Side-chain replacements in a minibinder against a Motilibacter BON domain protein

A tryptophan near the N terminus is the most distinctive residue of this site on the target, a BON domain-containing protein from Motilibacter. Its indole ring offers both a broad nonpolar face and a hydrogen-bond donor.

Target sequence: MSNWLTTARGNLVNLEQCVSIYVEQVPSDGAWGLRAEVVAGPANTVLGLGRFADEASARLALDAVRKRVAGLTSAHLDLRDEPSNW

Starting minibinder, 63 residues: PPPRLETWTFLLADKKSGPVKTIRVTLTVGGSMTKEEVLAEVLREGDRVQAEFMAEVAAALAQ

Here is the predicted structure of the unmutated complex.
Amino acid sequence: MSNWLTTARGNLVNLEQCVSIYVEQVPSDGAWGLRAEVVAGPANTVLGLGRFADEASARLALDAVRKRVAGLTSAHLDLRDEPSNW
Amino acid sequence: PPPRLETWTFLLADKKSGPVKTIRVTLTVGGSMTKEEVLAEVLREGDRVQAEFMAEVAAALAQ
């Protein structure tokens, strides 16, 4: 059974295809992005899972994703429901 | 409430397939379905499209 996540834009991403999931401040506008790296072609592709106004909100979302990936939670993770989604 | 059509977008990735593949699925959602029932249908469809995608990748690699 695949482990699906609904991104802030409403897309479904299979977490089992992600090689890394991380938080990074976007240099151009200072927003905090929750991002996933997937292998798609000759180089890894980065998918935006969500954008947040501050680091704390982004890290809370990352923690929720980590718990879901680790099987510590079973409810579907929908990033449109997370606080501070931009 | 009347039934409605809802569209979900799945993002699929594999090393051999090239860029991330986008699959849009439209489902008929009954007006009496709970949010949980709708989600279950969506996730079941996601597993199906994922399996089809991986089969296509495997077939391509065999050639």
């Amino acid at each position: 059974m695949s482990n699906w996540l609904t991104t802030a834009r409403g897309n479904l991403v299979n977490l089992e295809q992600c090689v890394s999931i991380y938080v990074e401040q976007v240099p151009s506008d200072g927003a905090w992005g929750l991002r996933a790296e997937v292998v798609a072609g000759p180089a890894n592709t980065v998918l935006g899972l969500g954008r947040f106004a501050d680091e704390a909100s982004a890290r809370l979302a990352l923690d929720a994703v980590r718990k879901r990936v680790a099987g510590l939670t079973s409810a579907h993770l929908d990033l449109r429901d997370e606080p501070s989604n931009w | 409430p009347p039934p409605r059509l809802e569209t979900w977008t799945f993002l699929l990735a594999d090393k051999k397939s090239g860029p991330v593949k986008t699959i849009r699925v439209t489902l008929t959602v009954g007006g009496s379905m709970t949010k949980e029932e709708v989600l279950a249908e969506v996730l079941r469809e996601g597993d199906r499209v994922q399996a089809e995608f991986m089969a296509e990748v495997a077939a391509a690699l065999a050639q």

Every structure here, and every effect on binding, was computed rather than measured. In the starting model, the binder's first strand made backbone hydrogen bonds with target Leu12, its second strand reached target Gly41, and its helix ran past target Trp4. Each variant was built from and compared with the best design so far, the incumbent.

The first variant combined Phe10 to Gln, Gly18 to Pro and Asp47 to Glu, and was predicted to bind worse than the start. It could not be placed reliably on the target. Phe10 had covered target Trp4 and Leu12, Gly18 had shared a backbone hydrogen bond with target Gly41, and Asp47 had hydrogen-bonded to target Ser2 and Trp4. Disturbing any of these could have mattered, and the start remained the incumbent.

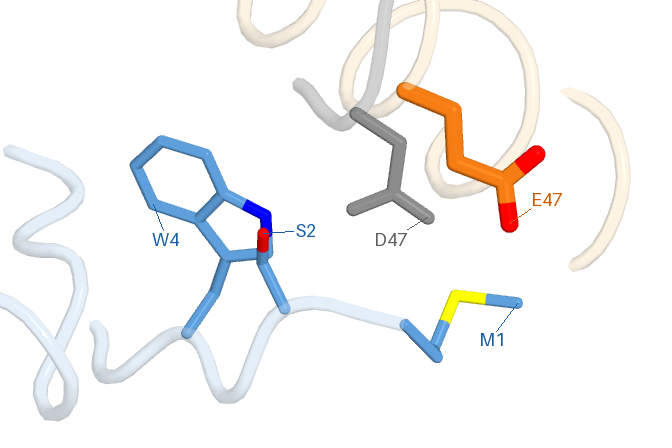
Asp47 to Glu, overlaid on the earlier pose, with the old side chain gray, the new one orange, and target Met1, Ser2 and Trp4 blue. The close-ups each come from a single predicted structure, whose polar contacts are dashed; a bond that most other predictions lack is treated as absent in the text.

Leu5 to Lys, Trp8 to Arg and Arg24 to Ser were together expected to leave the binder better able to bind. Strand positions 5 and 24 had no stable target contact before or after. Arg8 lay against target Leu12 as the tryptophan had, despite the like charge of nearby target Arg80, and binder Val42 now met that leucine too. These contacts did not clearly explain the gain. All three replacements were carried forward.

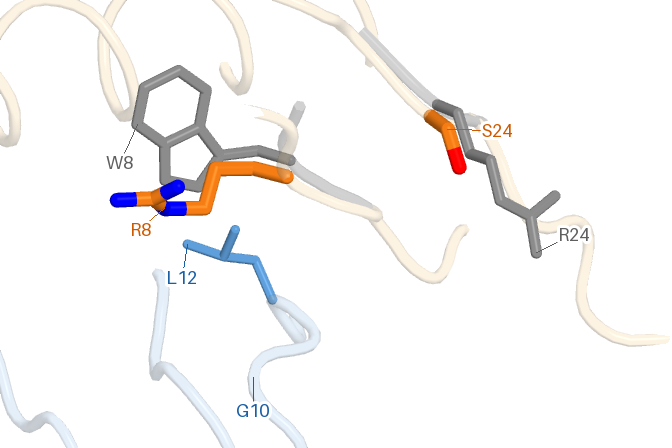
Trp8 to Arg and Arg24 to Ser, with target Gly10 and Leu12.

According to the model, Lys15 to Tyr, Leu43 to His and Asp47 to Glu greatly decreased binding. No dependable complex emerged. In the incumbent, loop residue Lys15 met target Val39 and Gly41, while helix residues Leu43 and Asp47 both met target Met1 and Trp4. Two regions changed at once, so the cause stayed open.

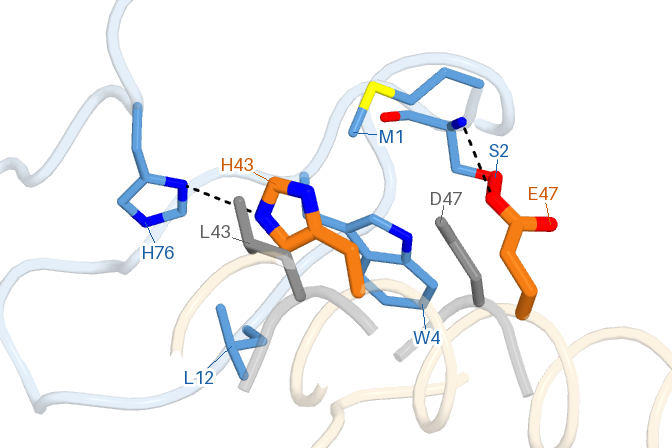
Asp47 to Glu and Leu43 to His, with target Met1, Ser2 and Trp4.

Modeling suggested that with Leu39 to Pro the binder lost much of its affinity. The leucine had rested against target His76, and the variant's position was uncertain. Proline lacks the backbone NH that a helix relies on, so the damage may have extended to the fold.

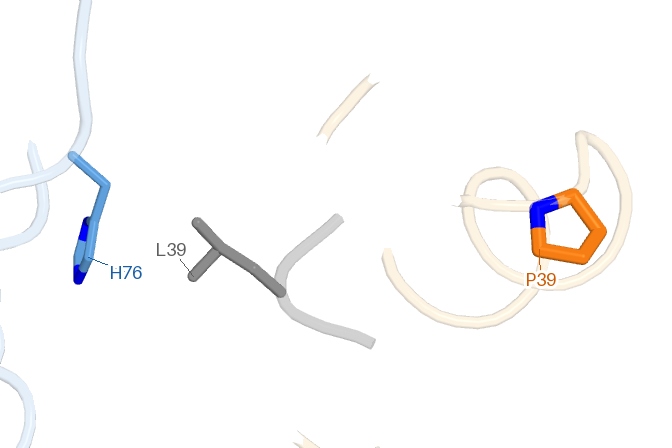
Leu39 to Pro, overlaid on the earlier pose, with target His76.

Leu12 to Ile, in the binder's first strand, came out worse than the incumbent in the prediction. The leucine had brushed target Trp4 and Gln17, whereas isoleucine brushed only the glutamine. Branching closer to the backbone may have drawn the side chain away from the indole, though such faint contacts are thin evidence.

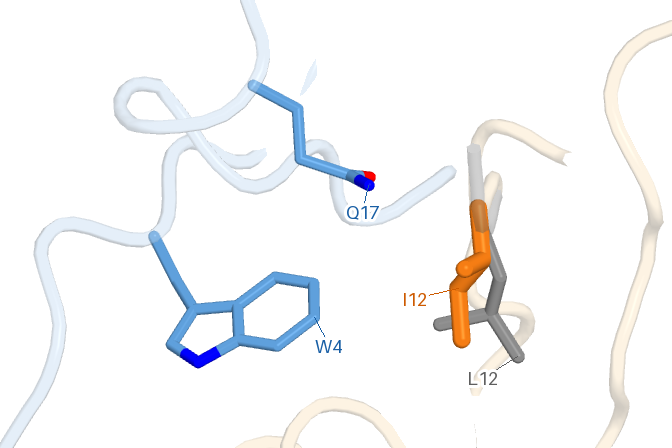
Binder Leu12 to Ile, with target Trp4 and Gln17.

Lys15 to Phe, Pro19 to Lys and Leu43 to Lys were expected to leave the binder far less able to bind. The model settled on no clear arrangement. Pro19 had only grazed target Ala40, so a charge beside target Trp4 or a disturbed loop at target Val39 and Gly41 seemed likelier causes, although neither was isolated.

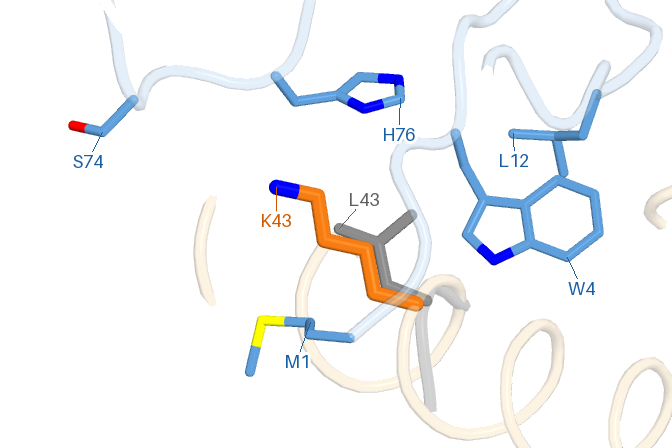
Leu43 to Lys, with target Met1, Trp4, Leu12 and His76.

In the model, Phe10 to Leu alone decreased binding. This first-strand ring had spanned target Trp4 and Leu12, and without it the binding mode was unresolved. Since leucine is also hydrophobic, the position probably depended on the ring's size or flat shape.

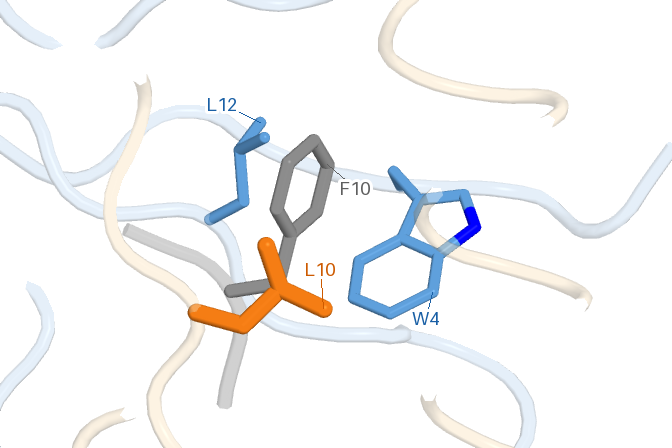
Phe10 to Leu, with target Trp4 and Leu12.

With Phe10 to Gln, Leu11 to Ile and Leu43 to Thr, modeling suggested a large loss of affinity. The new contacts could not be trusted. Two nonpolar partners of target Trp4 had turned polar, and Leu11, which had lain against target Asn11, Val13 and Leu47, had changed shape. Poorer hydrophobic packing was a plausible shared cause.

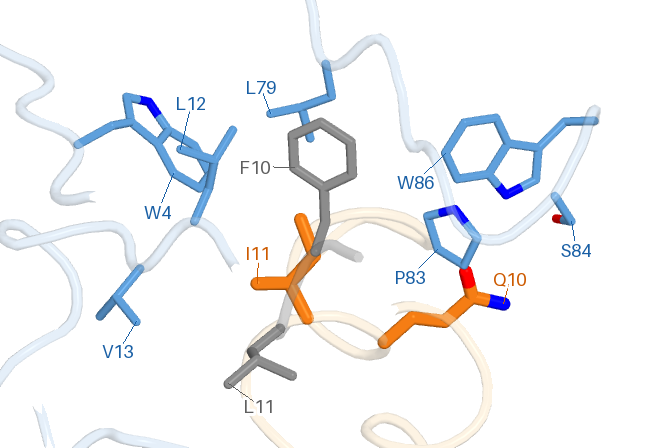
Leu11 to Ile and Phe10 to Gln, with target Trp4, Leu12 and Val13.

Arg8 to Phe, Pro19 to Leu and Gln50 to Glu gave a far worse prediction than the incumbent. No convincing complex formed. Helix residue Gln50 had touched target Trp4 and hydrogen-bonded to target Asn14. Glutamate adds a charge and lacks the amide's donor group, which may have hurt, but the other replacements could also have contributed.

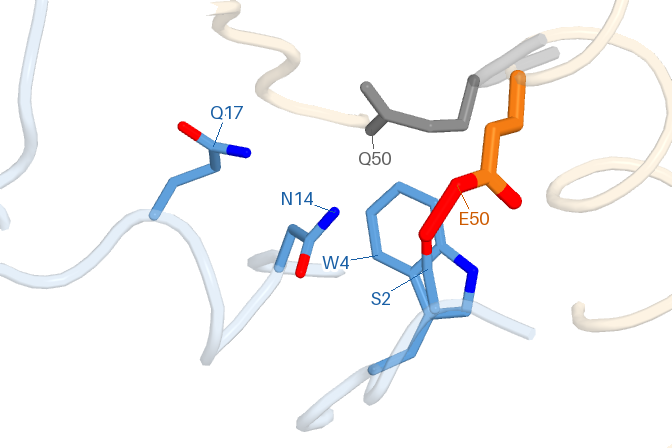
Gln50 to Glu, with target Trp4, Asn14 and Gln17.

Leu43 to Arg by itself was expected to weaken binding severely. The leucine had sat against target Met1 and Trp4, and the variant had no reliable placement. This suggested that a long, charged side chain suited that nonpolar patch poorly, consistent with the earlier variants carrying His, Lys or Thr there.

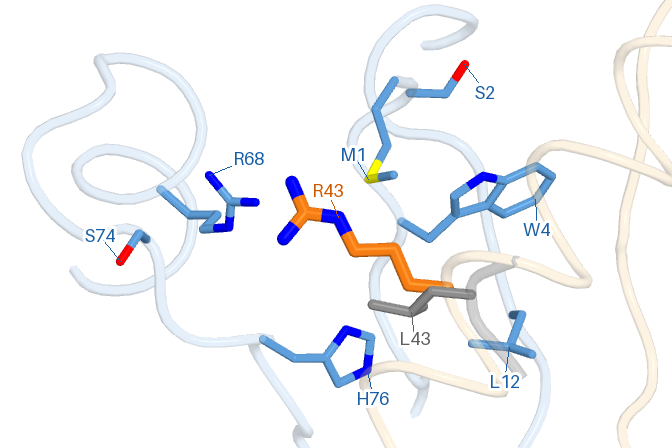
Leu43 to Arg, with target Met1, Trp4, Arg68 and His76.

According to the model, Phe10 to Leu, Val20 to Gln and Leu43 to Met sharply decreased binding. The bound geometry was again uncertain. Leu10 had already been unfavorable alone. Any further cost could have come from position 20, where valine had touched target Thr45, or from a more flexible methionine beside target Trp4.

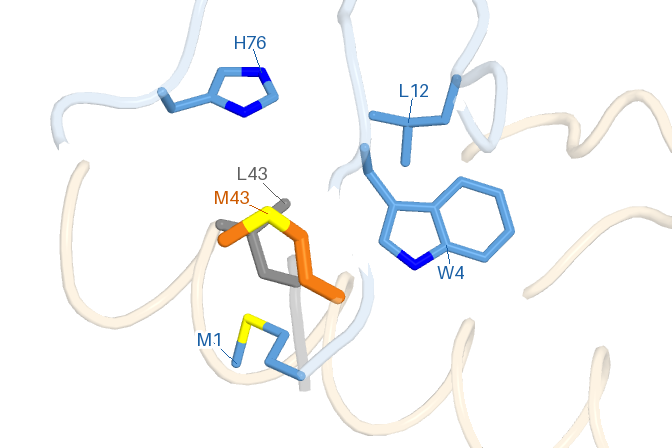
Leu43 to Met, with target Met1, Trp4, Leu12 and His76.

Modeling suggested that with Ala13 to Phe the binder gained a great deal of affinity. This first-strand alanine had touched target Val38, and the ring reached both Val38 and Leu47, apparently filling a hydrophobic space that a methyl group could not. The backbone hydrogen bond to target Gln17 passed from position 13 to binder Lys15, and binder Leu12 settled against target Trp4. Binder Val20 and Val42 lost their contacts with target Thr45 and Leu12, respectively. This variant became the incumbent.

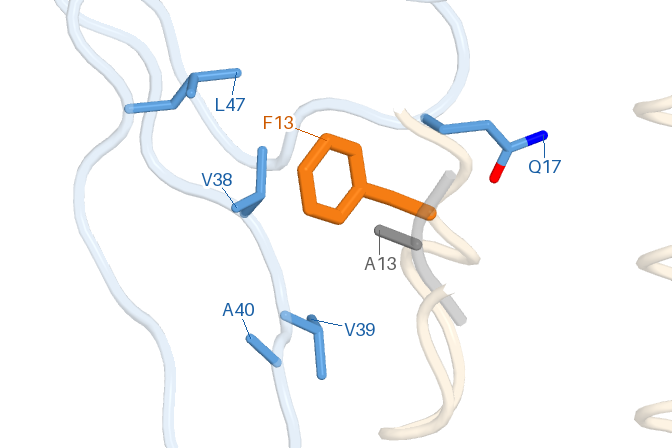
Ala13 to Phe, with target Gln17, Val38 and Leu47.

Phe13 to Pro was predicted to be far worse than that new incumbent. Proline touched target Gln17 instead of Val38 and Leu47, and the hydrogen bonds from binder Lys15 and Gly18 to target Gln17 and Gly41 disappeared. It probably both emptied the hydrophobic space and distorted the strand.

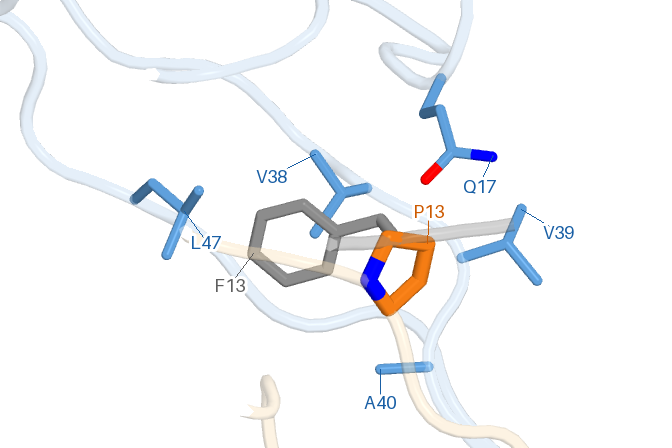
Phe13 to Pro, with target Gln17, Val38 and Leu47.

Leu11 to Arg, Asp14 to Glu and Lys15 to Arg were expected to leave the binder much less able to bind. Arg11 kept the strand pairing but lost target Leu47, Glu14 stayed peripheral, and Arg15 moved from target Gln17 to Val39 and Gly41. Binder Leu12 and Val20 also lost their packing. A charge beside nonpolar target Val13 was one possible cause.

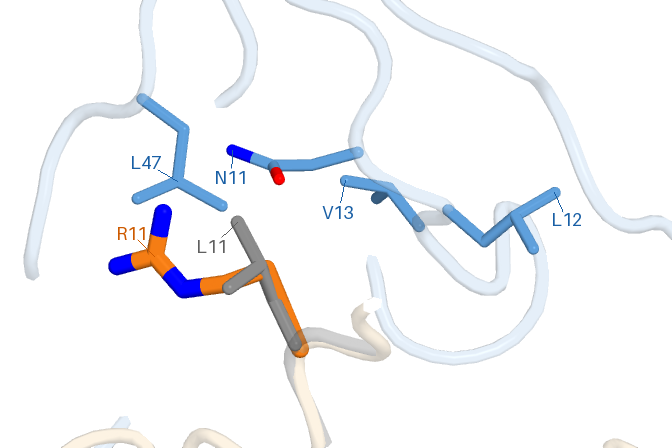
Leu11 to Arg, with target Asn11, Leu12, Val13 and Leu47.

In the model, Lys15 to Asn strongly decreased binding. Asparagine still touched target Gln17, but the backbone hydrogen bond to it was gone, and binder Leu11 came away from target Leu47. The shorter side chain may have changed how the loop and adjoining strand sat.

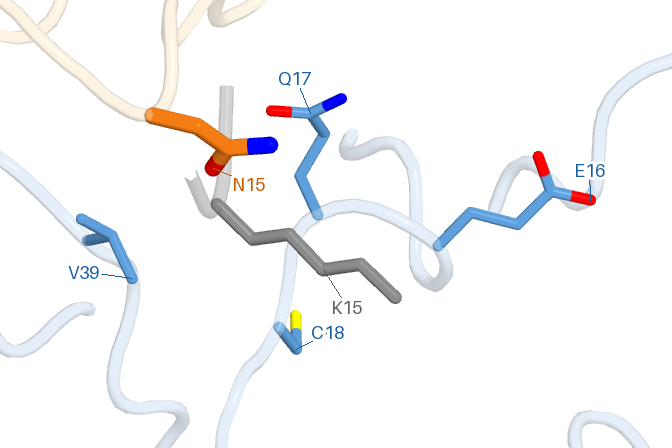
Lys15 to Asn, with target Glu16, Gln17, Cys18 and Val39.

With Phe13 to Trp, Leu43 to Val and Gln50 to Phe, modeling suggested that the binder lost affinity. Trp13 kept target Val38 and Leu47 and added Val13, Gln17 and Ala40. However, Val43 hardly reached target Trp4, Phe50 gave up the hydrogen bond to target Asn14, and binder Lys15 shifted from target Gln17 to Val39 and Gly41. Losses elsewhere may have outweighed the wider contact, so tryptophan's own effect remained unknown.

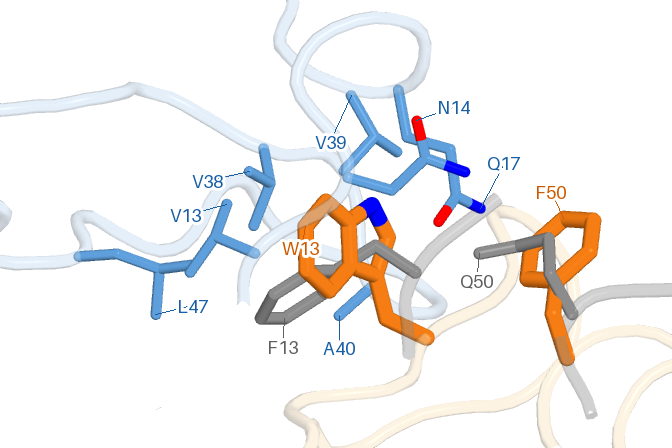
Phe13 to Trp and Gln50 to Phe, with target Asn14, Gln17, Val38 and Leu47.

Pro19 to Phe, Gly30 to Pro and Ser32 to Thr gave a better prediction than the incumbent. Position 19 in the second strand and the two loop positions had no lasting target contact before or after. Elsewhere, binder Lys15 gained a hydrogen bond to the backbone of target Glu16, and binder Val42 regained target Leu12. The benefit was presumably indirect, and all three replacements were kept.

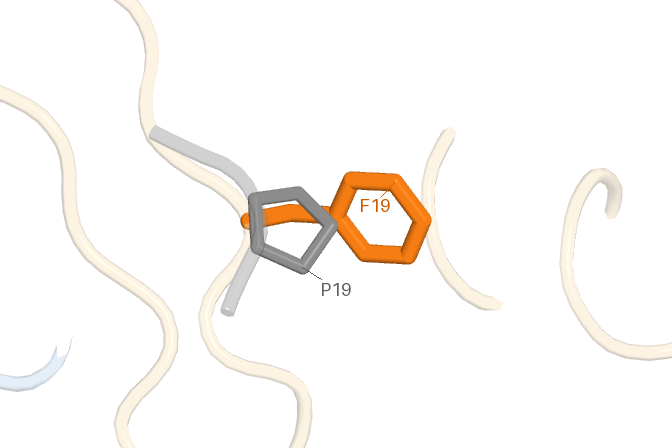
Pro19 to Phe, with no target residue near enough to be drawn.

That variant was the best overall, predicted to be far better than the start. It carried Leu5 to Lys, Trp8 to Arg, Ala13 to Phe, Pro19 to Phe, Arg24 to Ser, Gly30 to Pro and Ser32 to Thr.

Final sequence: PPPRKETRTFLLFDKKSGFVKTISVTLTVPGTMTKEEVLAEVLREGDRVQAEFMAEVAAALAQ

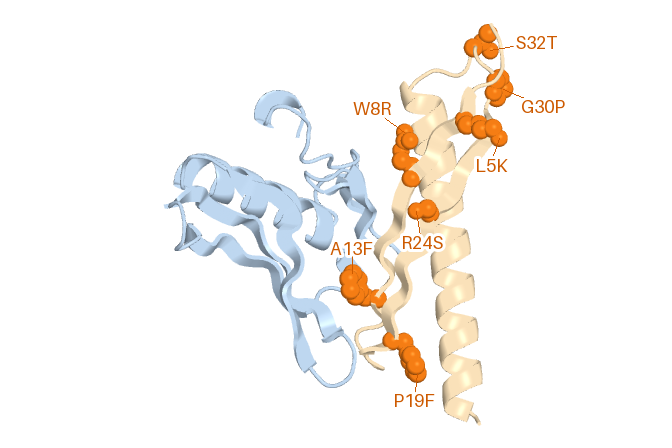
The final complex, with the target pale blue, the binder pale orange, and side chains that differ from the start as orange spheres.

The predictions favored a binder strand paired with target Leu12 through positions 9 and 11, carrying phenylalanine at 10 against target Trp4 and Leu12, leucine at 11 against target Val13 and Leu47, and phenylalanine at 13 over target Val38 and Leu47. They also favored leucine at 12, lysine at 15 beside target Glu16 and Gln17, and helix leucines at 39 and 43 against target His76 and Trp4. Binder Gly18, Asp47 and Gln50 supplied hydrogen bonds, though none was varied alone. The predictions disfavored proline at 13 or 39, isoleucine at 12, the smaller side chains tried at 10 and 15, and charged or polar residues at 43.